Q: What chemical problem does this site pose?

A: The target is a STAS/SEC14 domain-containing protein from Sphingomonadaceae. The site spans helices and loops, mixing aromatic rings and prolines with charged side chains and exposed backbone. A binder has to cover the greasy parts while giving partners to the polar groups it buries. The binding effects described here, like the structures, are predictions rather than measurements.

Q: The target sequence is: MYEITFRPAIDLIDIKWSGAFSPDIVATYAREVYAGFTSHKFSPGYLLRIDMSESAVQPQDAVVAFGEMFDGFPKASRIAIVTPSRLARMQVQRVMTQPYLRVFDRAEPALAWLTDRQTCLA

The starting nanobody is: QVQLQESGGGLVQAGGSLRLSCTVSGRTSSVKVLGWFRQAAGKGREFVAAMSWKYGFAYHTDSVKGRFTISKDSAKNTMYLQMNSLKPEDTAVYYCAHSTKKNIYTDPKDYDNWGQGTQVTVSS

Predicted structure:
């Protein structure tokens, strides 16, 4: 099960997963994210949160498939992944290697980081 | 490792259509993101559209949304840009480009391999 909330006023795509991955569910999810990206007029540079804190631990093949479905998607400016455990963090970090991605253990700090615009001067 | 060749440019009246092609050769199994850029006289290269090769996700810049459509034919290793409702401001050299990045970027400096370009001229 997944829920996708598009919040264009703050340039955020907000995703929550609760449950197991399968190729069919991941494919449907990818199409839905892409359709919403287009209909809500998002552009490269958006913010992305993927909250997996209530997901079961997944087989490595499923984590790889999930990460690959986002390959080729327009570039985010920041990606926050919320994971339930250190093991899940390591699985995500093997697969999703973007330099603008951070992993959190709770959703509130993740959202705070995404919306706390550090200056771009640095 | 990846070679790109554009074709399909030319002269067309305002309101007309053209289809550009980009044939991809070399290490085609490693193709990740392909895009179209354009360069008007005296200007820098401007992002037009790009797509992921494997999953077909596409992004078009705002000035061409609804008029231009990026697409592919994987069997022919060819990317297309269908250009409808052309305007004089679309006049430029159009370049096909490949990125080694996994995601769609819009800055020309994030693209590594470029074609030689094809001229599109739209007369009023």
């Amino acid at each position: 099960m997944y829920e996708i909330t598009f919040r264009p006023a703050i340039d955020l795509i907000d995703i929550k997963w609760s449950g197991a991955f399968s190729p069919d569910i991941v494919a449907t999810y990818a199409r839905e994210v892409y359709a919403g990206f287009t209909s809500h007029k998002f552009s490269p540079g958006y913010l992305l949160r993927i909250d997996m804190s209530e997901s079961a631990v997944q087989p490595q093949d499923a984590v790889v498939a999930f990460g690959e479905m986002f390959d080729g998607f327009p570039k985010a400016s920041r990606i926050a992944i919320v994971t339930p455990s250190r093991l899940a963090r390591m699985q995500v970090q093997r697969v999703m290697t973007q330099p603008y991605l951070r992993v959190f253990d709770r959703a509130e700090p993740a959202l705070a980081w995404l919306t706390d615009r550090q200056t771009c001067l640095a | 490792q990846v070679q790109l060749q554009e074709s399909g440019g030319g002269l067309v009246q305002a309101g007309g259509s053209l289809r550009l092609s980009c044939t991809v050769s070399g290490r085609t199994s490693s193709v990740k993101v392909l895009g179209w850029f354009r360069q008007a006289a005296g200007k820098g290269r401007e992002f037009v559209a790009a797509m992921s090769w494997k999953y077909g996700f596409a992004y078009h810049t705002d000035s061409v949304k609804g008029r231009f459509t990026i697409s592919k034919d994987s069997a022919k290793n060819t990317m297309y840009l269908q250009m409808n409702s052309l305007k004089p401001e679309d006049t430029a050299v159009y370049y096909c480009a490949h990125s080694t990045k996994k995601n769609i970027y819009t800055d020309p400096k994030d693209y590594d391999n470029w074609g030689q370009g094809t001229q599109v001229t739209v007369s009023s």

How do they meet?

A: With residues numbered sequentially along each chain, not by an antibody scheme, the binder's CDR2 lies against the target's Tyr34, Phe37, Ser43, Pro44 and the stretch from Glu68 to Phe73. Its CDR3 runs along the target's loop from Asp71 to Lys75, pairing backbone with backbone.

Q: What does K102M do in CDR3?

A: Computed binding goes down. The binder's Lys102 rests against the target's Asp71 and makes a backbone hydrogen bond with Gly72. Methionine keeps that bond but loses the Asp71 contact, suggesting that a positive side chain suits this acidic spot better than a neutral one. The starting design remains the running best.

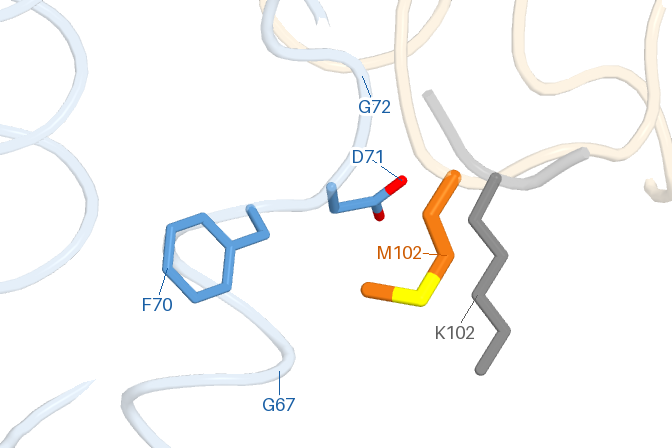
K102M is shown near the target's Phe70, Asp71 and Gly72, with the old side chain gray, the new one orange and target residues blue. The close-ups each come from a single predicted structure, whose polar contacts are dashed; the description keeps to bonds found in a majority of the models.

Q: And Y105F, further along that loop?

A: It sends computed binding sharply down, with no reliable pose. In the starting design, the binder's Tyr105 lies against the target's Lys75. Phenylalanine removes only the hydroxyl, which has no identified hydrogen bond to the target, so the contacts do not explain a drop this large.

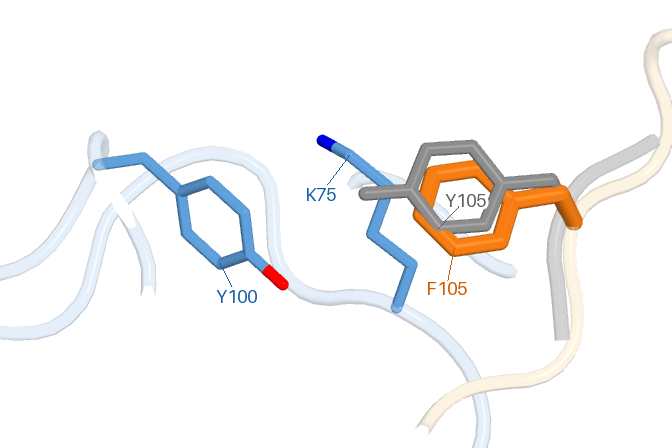
Y105F is shown beside the target's Lys75 and Tyr100.

Q: What happens with F57L in CDR2?

A: Computed binding falls steeply, and the binder's placement becomes uncertain. Its Phe57 sits against the target's Tyr34, Gly72 and Phe73. Leucine is also hydrophobic, but probably cannot replace a broad, flat ring among these aromatic neighbors.

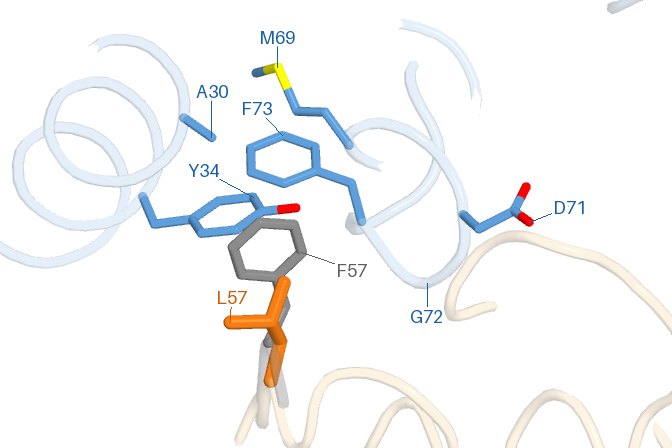
F57L is shown with the target's Tyr34, Gly72 and Phe73.

Q: How does S52N fare in the same loop?

A: There is a large drop in computed binding, and no dependable complex emerges. The binder's Ser52 touches the target's Gly72. Glycine has no side chain, so this is a close approach to the backbone, and the larger asparagine may not fit.

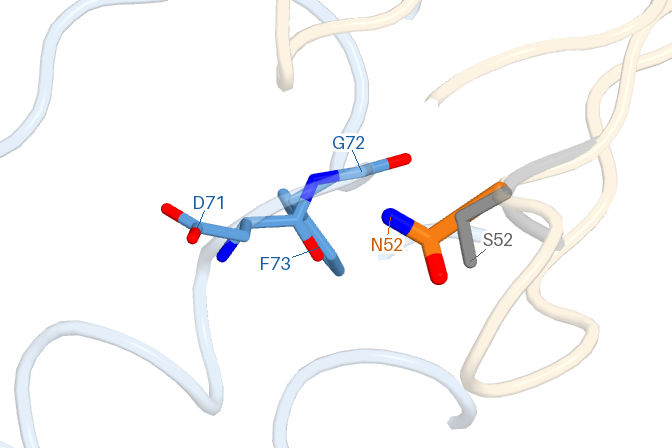
S52N is laid onto the earlier design's pose, beside the target's Asp71, Gly72 and Phe73.

Q: What about Y105K in CDR3?

A: Computed binding goes far down, leaving the pose in doubt. The mutation swaps the ring that lies on the target's Lys75 for a flexible, positive chain. Lost packing and repulsion between the lysines could both contribute, although charge cannot explain the phenylalanine result.

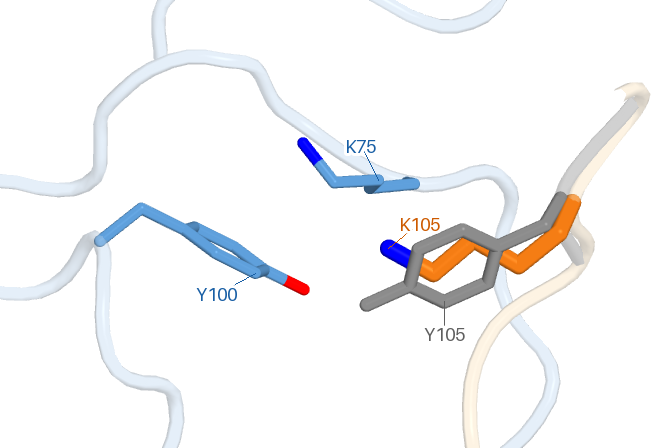
Y105K is overlaid on the earlier design's pose, near the target's Lys75 and Tyr100.

Q: What does the neighboring mutation I104N do?

A: It brings computed binding down heavily, without a trustworthy pose. The binder's Ile104 makes backbone hydrogen bonds with the target's Phe73 and Lys75 while its side chain touches Pro74. Asparagine could in principle keep those bonds, so the likelier problem is a polar amide in a nonpolar setting.

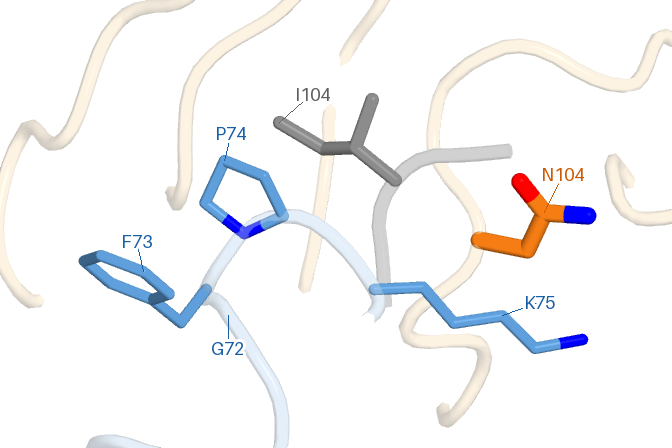
I104N is shown along the target's Phe73, Pro74 and Lys75.

Q: How about F57D in CDR2?

A: Computed binding drops a long way, and the arrangement is uncertain. Aspartate removes the ring that meets the target's Tyr34 and Phe73. It would also put a negative charge where it presumably sheds water and gains little in return.

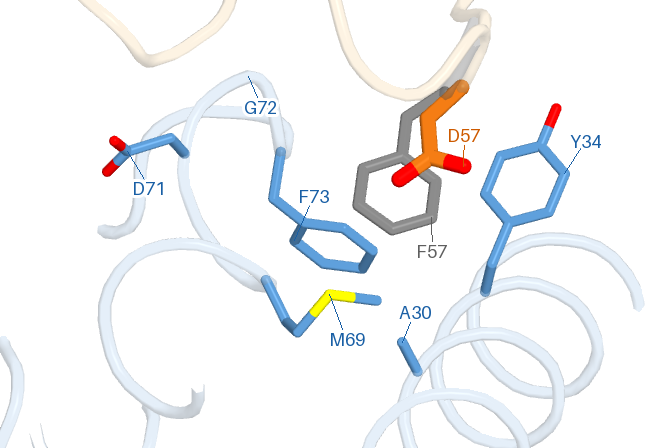
F57D is laid onto the earlier design's pose, among the target's Tyr34, Met69 and Phe73.

Q: And Y59R, two residues along?

A: The result is a steep fall in computed binding, with no convincing pose. The binder's Tyr59 covers the target's Phe37, Ser43 and Pro44 and hydrogen-bonds to Ser43. Arginine can donate hydrogen bonds, but its flexible, charged chain seems a poor substitute on this uncharged patch.

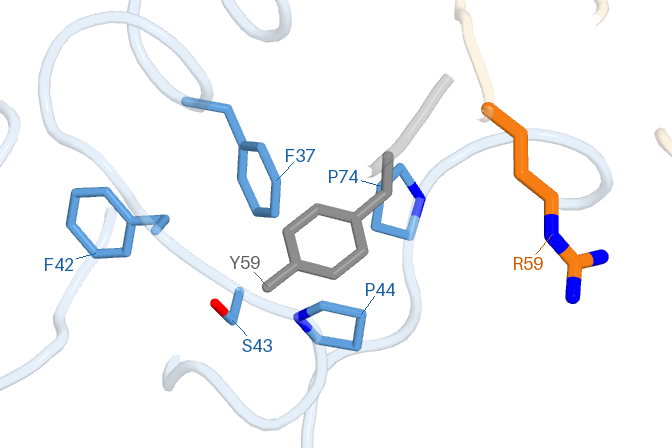
Y59R is shown near the target's Phe37, Ser43 and Pro44.

Q: What follows from N103P in CDR3?

A: Computed binding goes sharply down, and the binder has no secure placement. Its Asn103 hydrogen-bonds to the backbone of the target's Phe70 and Phe73 and to Tyr100, and also touches Lys75. Proline has no hydrogen bond donor and restricts the backbone, so it probably breaks this network and may distort the loop.

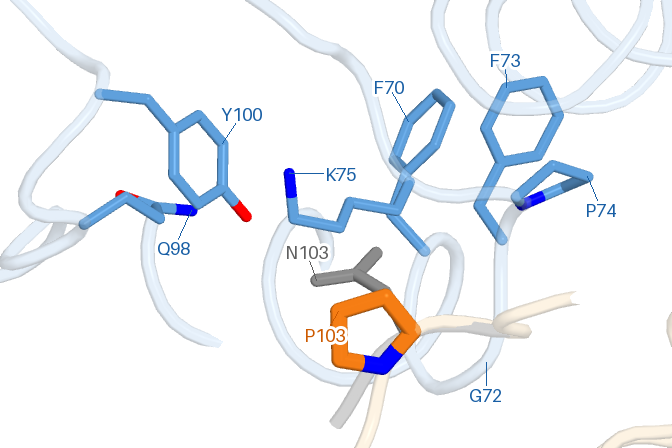
N103P is shown with the target's Phe70, Phe73, Lys75 and Tyr100.

Q: What does F57T give in CDR2?

A: Computed binding declines greatly, with the pose unresolved. Threonine is probably too short to span the target's Tyr34 and Phe73 as phenylalanine does. Together with leucine and aspartate, it points to a need for an aromatic ring here.

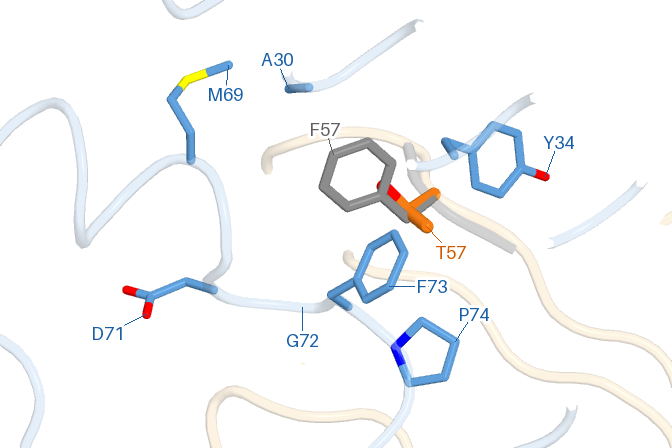
F57T is overlaid on the earlier design's pose, near the target's Tyr34, Gly72 and Phe73.

Q: And S52F?

A: Down goes computed binding, by a wide margin and without a reliable pose. A phenyl ring needs far more room than the serine that touches the target's Gly72. Since polar and nonpolar replacements both lose ground, size is the likely constraint.

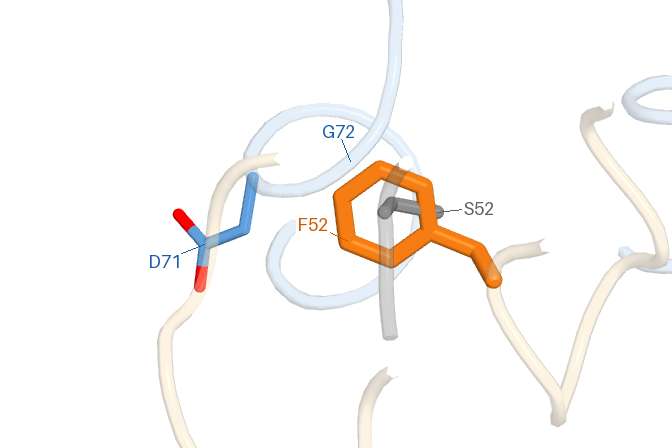
S52F is shown beside the target's Asp71 and Gly72.

Q: What does I104L do in CDR3?

A: Computed binding goes up, and this becomes the running best. Leucine keeps the backbone hydrogen bonds with the target's Phe73 and Lys75, though it loses the Pro74 contact in this model.

The interface also shifts elsewhere. The binder's Lys32, in CDR1, gains a salt bridge with the target's Asp71. The binder's Tyr55 leaves the target's Glu68 and Asp71 for Tyr34, and its Phe57 trades the target's Phe73 for Phe37. Moving the side chain's branch point while keeping it hydrophobic may let the loops settle differently, but no single contact clearly explains the gain.

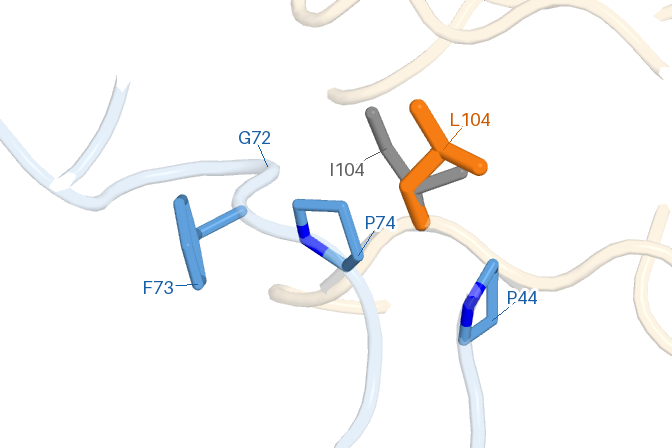
I104L is shown with the target's Pro44, Phe73 and Pro74.

Q: With that carried forward, what does Y59E do in CDR2?

A: Computed binding goes far down, and the pose is doubtful. In the running best, the binder's Tyr59 hydrogen-bonds to the target's Ser43 and lies against Ser43 and Pro44. Glutamate could accept a hydrogen bond but offers no ring to cover the proline. With either charge disfavored, this patch appears to prefer a neutral aromatic.

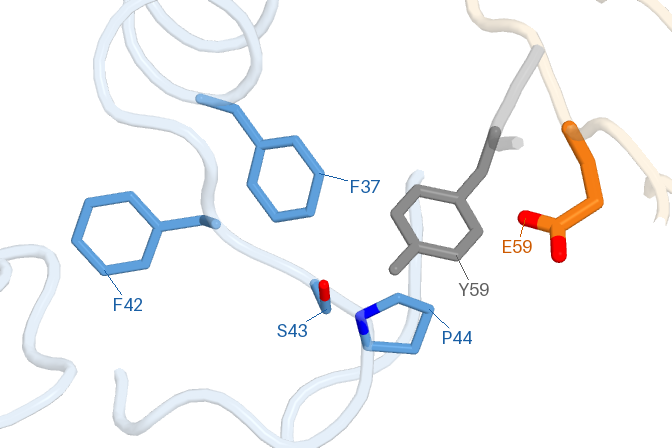
Y59E is shown near the target's Phe37, Ser43 and Pro44.

Q: How does Y105V in CDR3 compare with the running best?

A: It takes computed binding down. Valine only grazes the target's Lys75, where tyrosine packs against it. Elsewhere, the binder's Phe57 regains the target's Phe73 but loses Phe37 and Pro74, and the binder's Tyr55 leaves the target's Tyr34. The binder's Ala58 and Leu104 gain backbone hydrogen bonds to the target's Tyr34 and Gly72, respectively.

Reduced cover of Lys75 may account for the decline, so tyrosine stays. The contacts leave it unclear why valine holds a pose when phenylalanine does not, though those steps start from different designs.

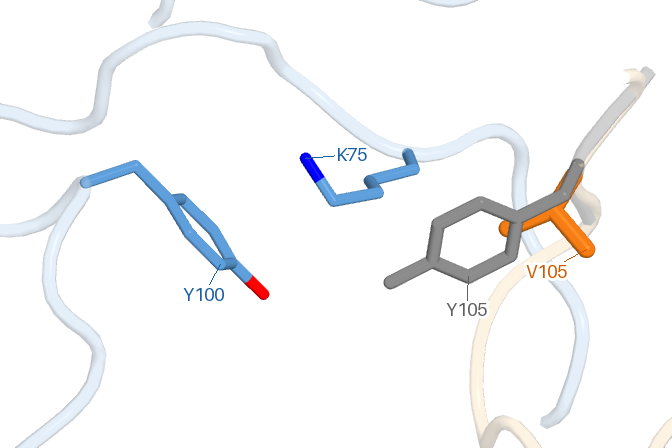
Y105V is shown beside the target's Lys75 and Tyr100.

Q: What happens with F57Y in CDR2?

A: Computed binding goes up sharply, making this the running best. Beforehand, the binder's Phe57 touches the target's Tyr34, Phe37 and Pro74. Tyrosine keeps Tyr34, exchanges the others for Met69, Phe70 and Phe73, and hydrogen-bonds to the backbone of Met69. Nearby, the binder's Tyr55 moves from the target's Tyr34 back to Glu68, and its Ala58 gains a backbone hydrogen bond to Tyr34.

The likely reason is that tyrosine preserves the ring that leucine, aspartate and threonine lack, while adding a hydroxyl that anchors it to the target's backbone.

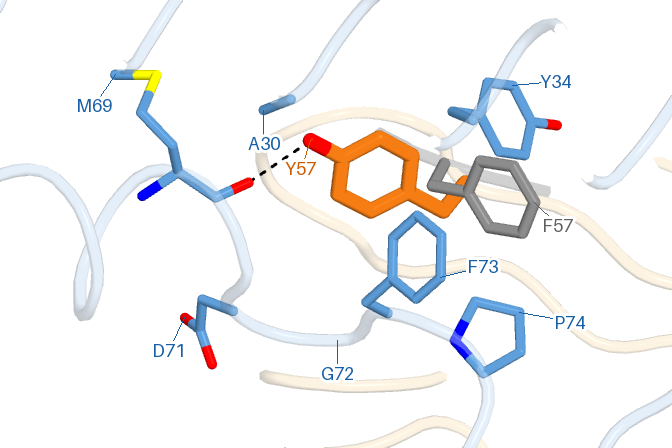
F57Y is shown among the target's Tyr34, Met69, Phe73 and Pro74.

Q: Which design is best overall?

A: The one carrying F57Y/I104L. Its computed binding is far above the starting design's, and its interface is predicted with confidence. In this model, its Leu104 also touches the target's Pro74.

Its sequence is: QVQLQESGGGLVQAGGSLRLSCTVSGRTSSVKVLGWFRQAAGKGREFVAAMSWKYGYAYHTDSVKGRFTISKDSAKNTMYLQMNSLKPEDTAVYYCAHSTKKNLYTDPKDYDNWGQGTQVTVSS

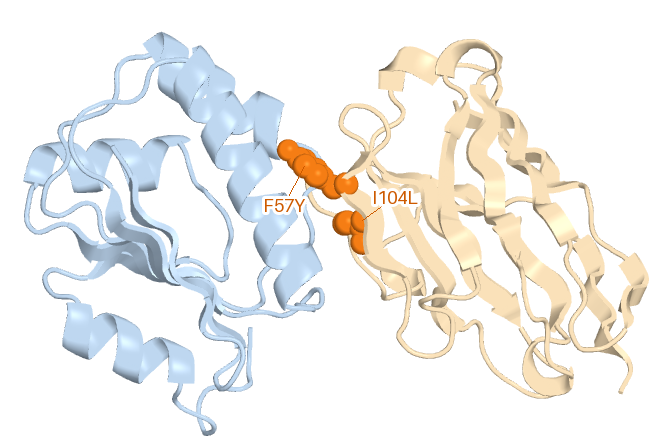
The whole final complex is shown with the target pale blue, the binder pale orange and the side chains changed by F57Y/I104L as orange spheres.

Q: What does this target want from a binder?

A: In CDR2, the predictions favor tyrosine at 57, with its ring among the target's Tyr34, Met69, Phe70 and Phe73 and a hydrogen bond to the Met69 backbone. They also favor tyrosine at 59, over the target's Ser43 and Pro44, and a small serine at 52, against its Gly72.

In CDR3, they favor backbone pairing with the target's Gly72, Phe73 and Lys75. The preferred side chains are lysine at 102, a hydrogen-bonding asparagine at 103, hydrophobic leucine at 104 and tyrosine at 105, against the target's Lys75. The binder's Lys32 supplies a modelled salt bridge to the target's Asp71, though no step tests it directly.

The predictions argue against extra bulk at binder position 52, losing the ring at 57, charge at 59, methionine at 102, proline at 103 and a polar amide at 104. At 105, even the conservative change to phenylalanine is disfavored.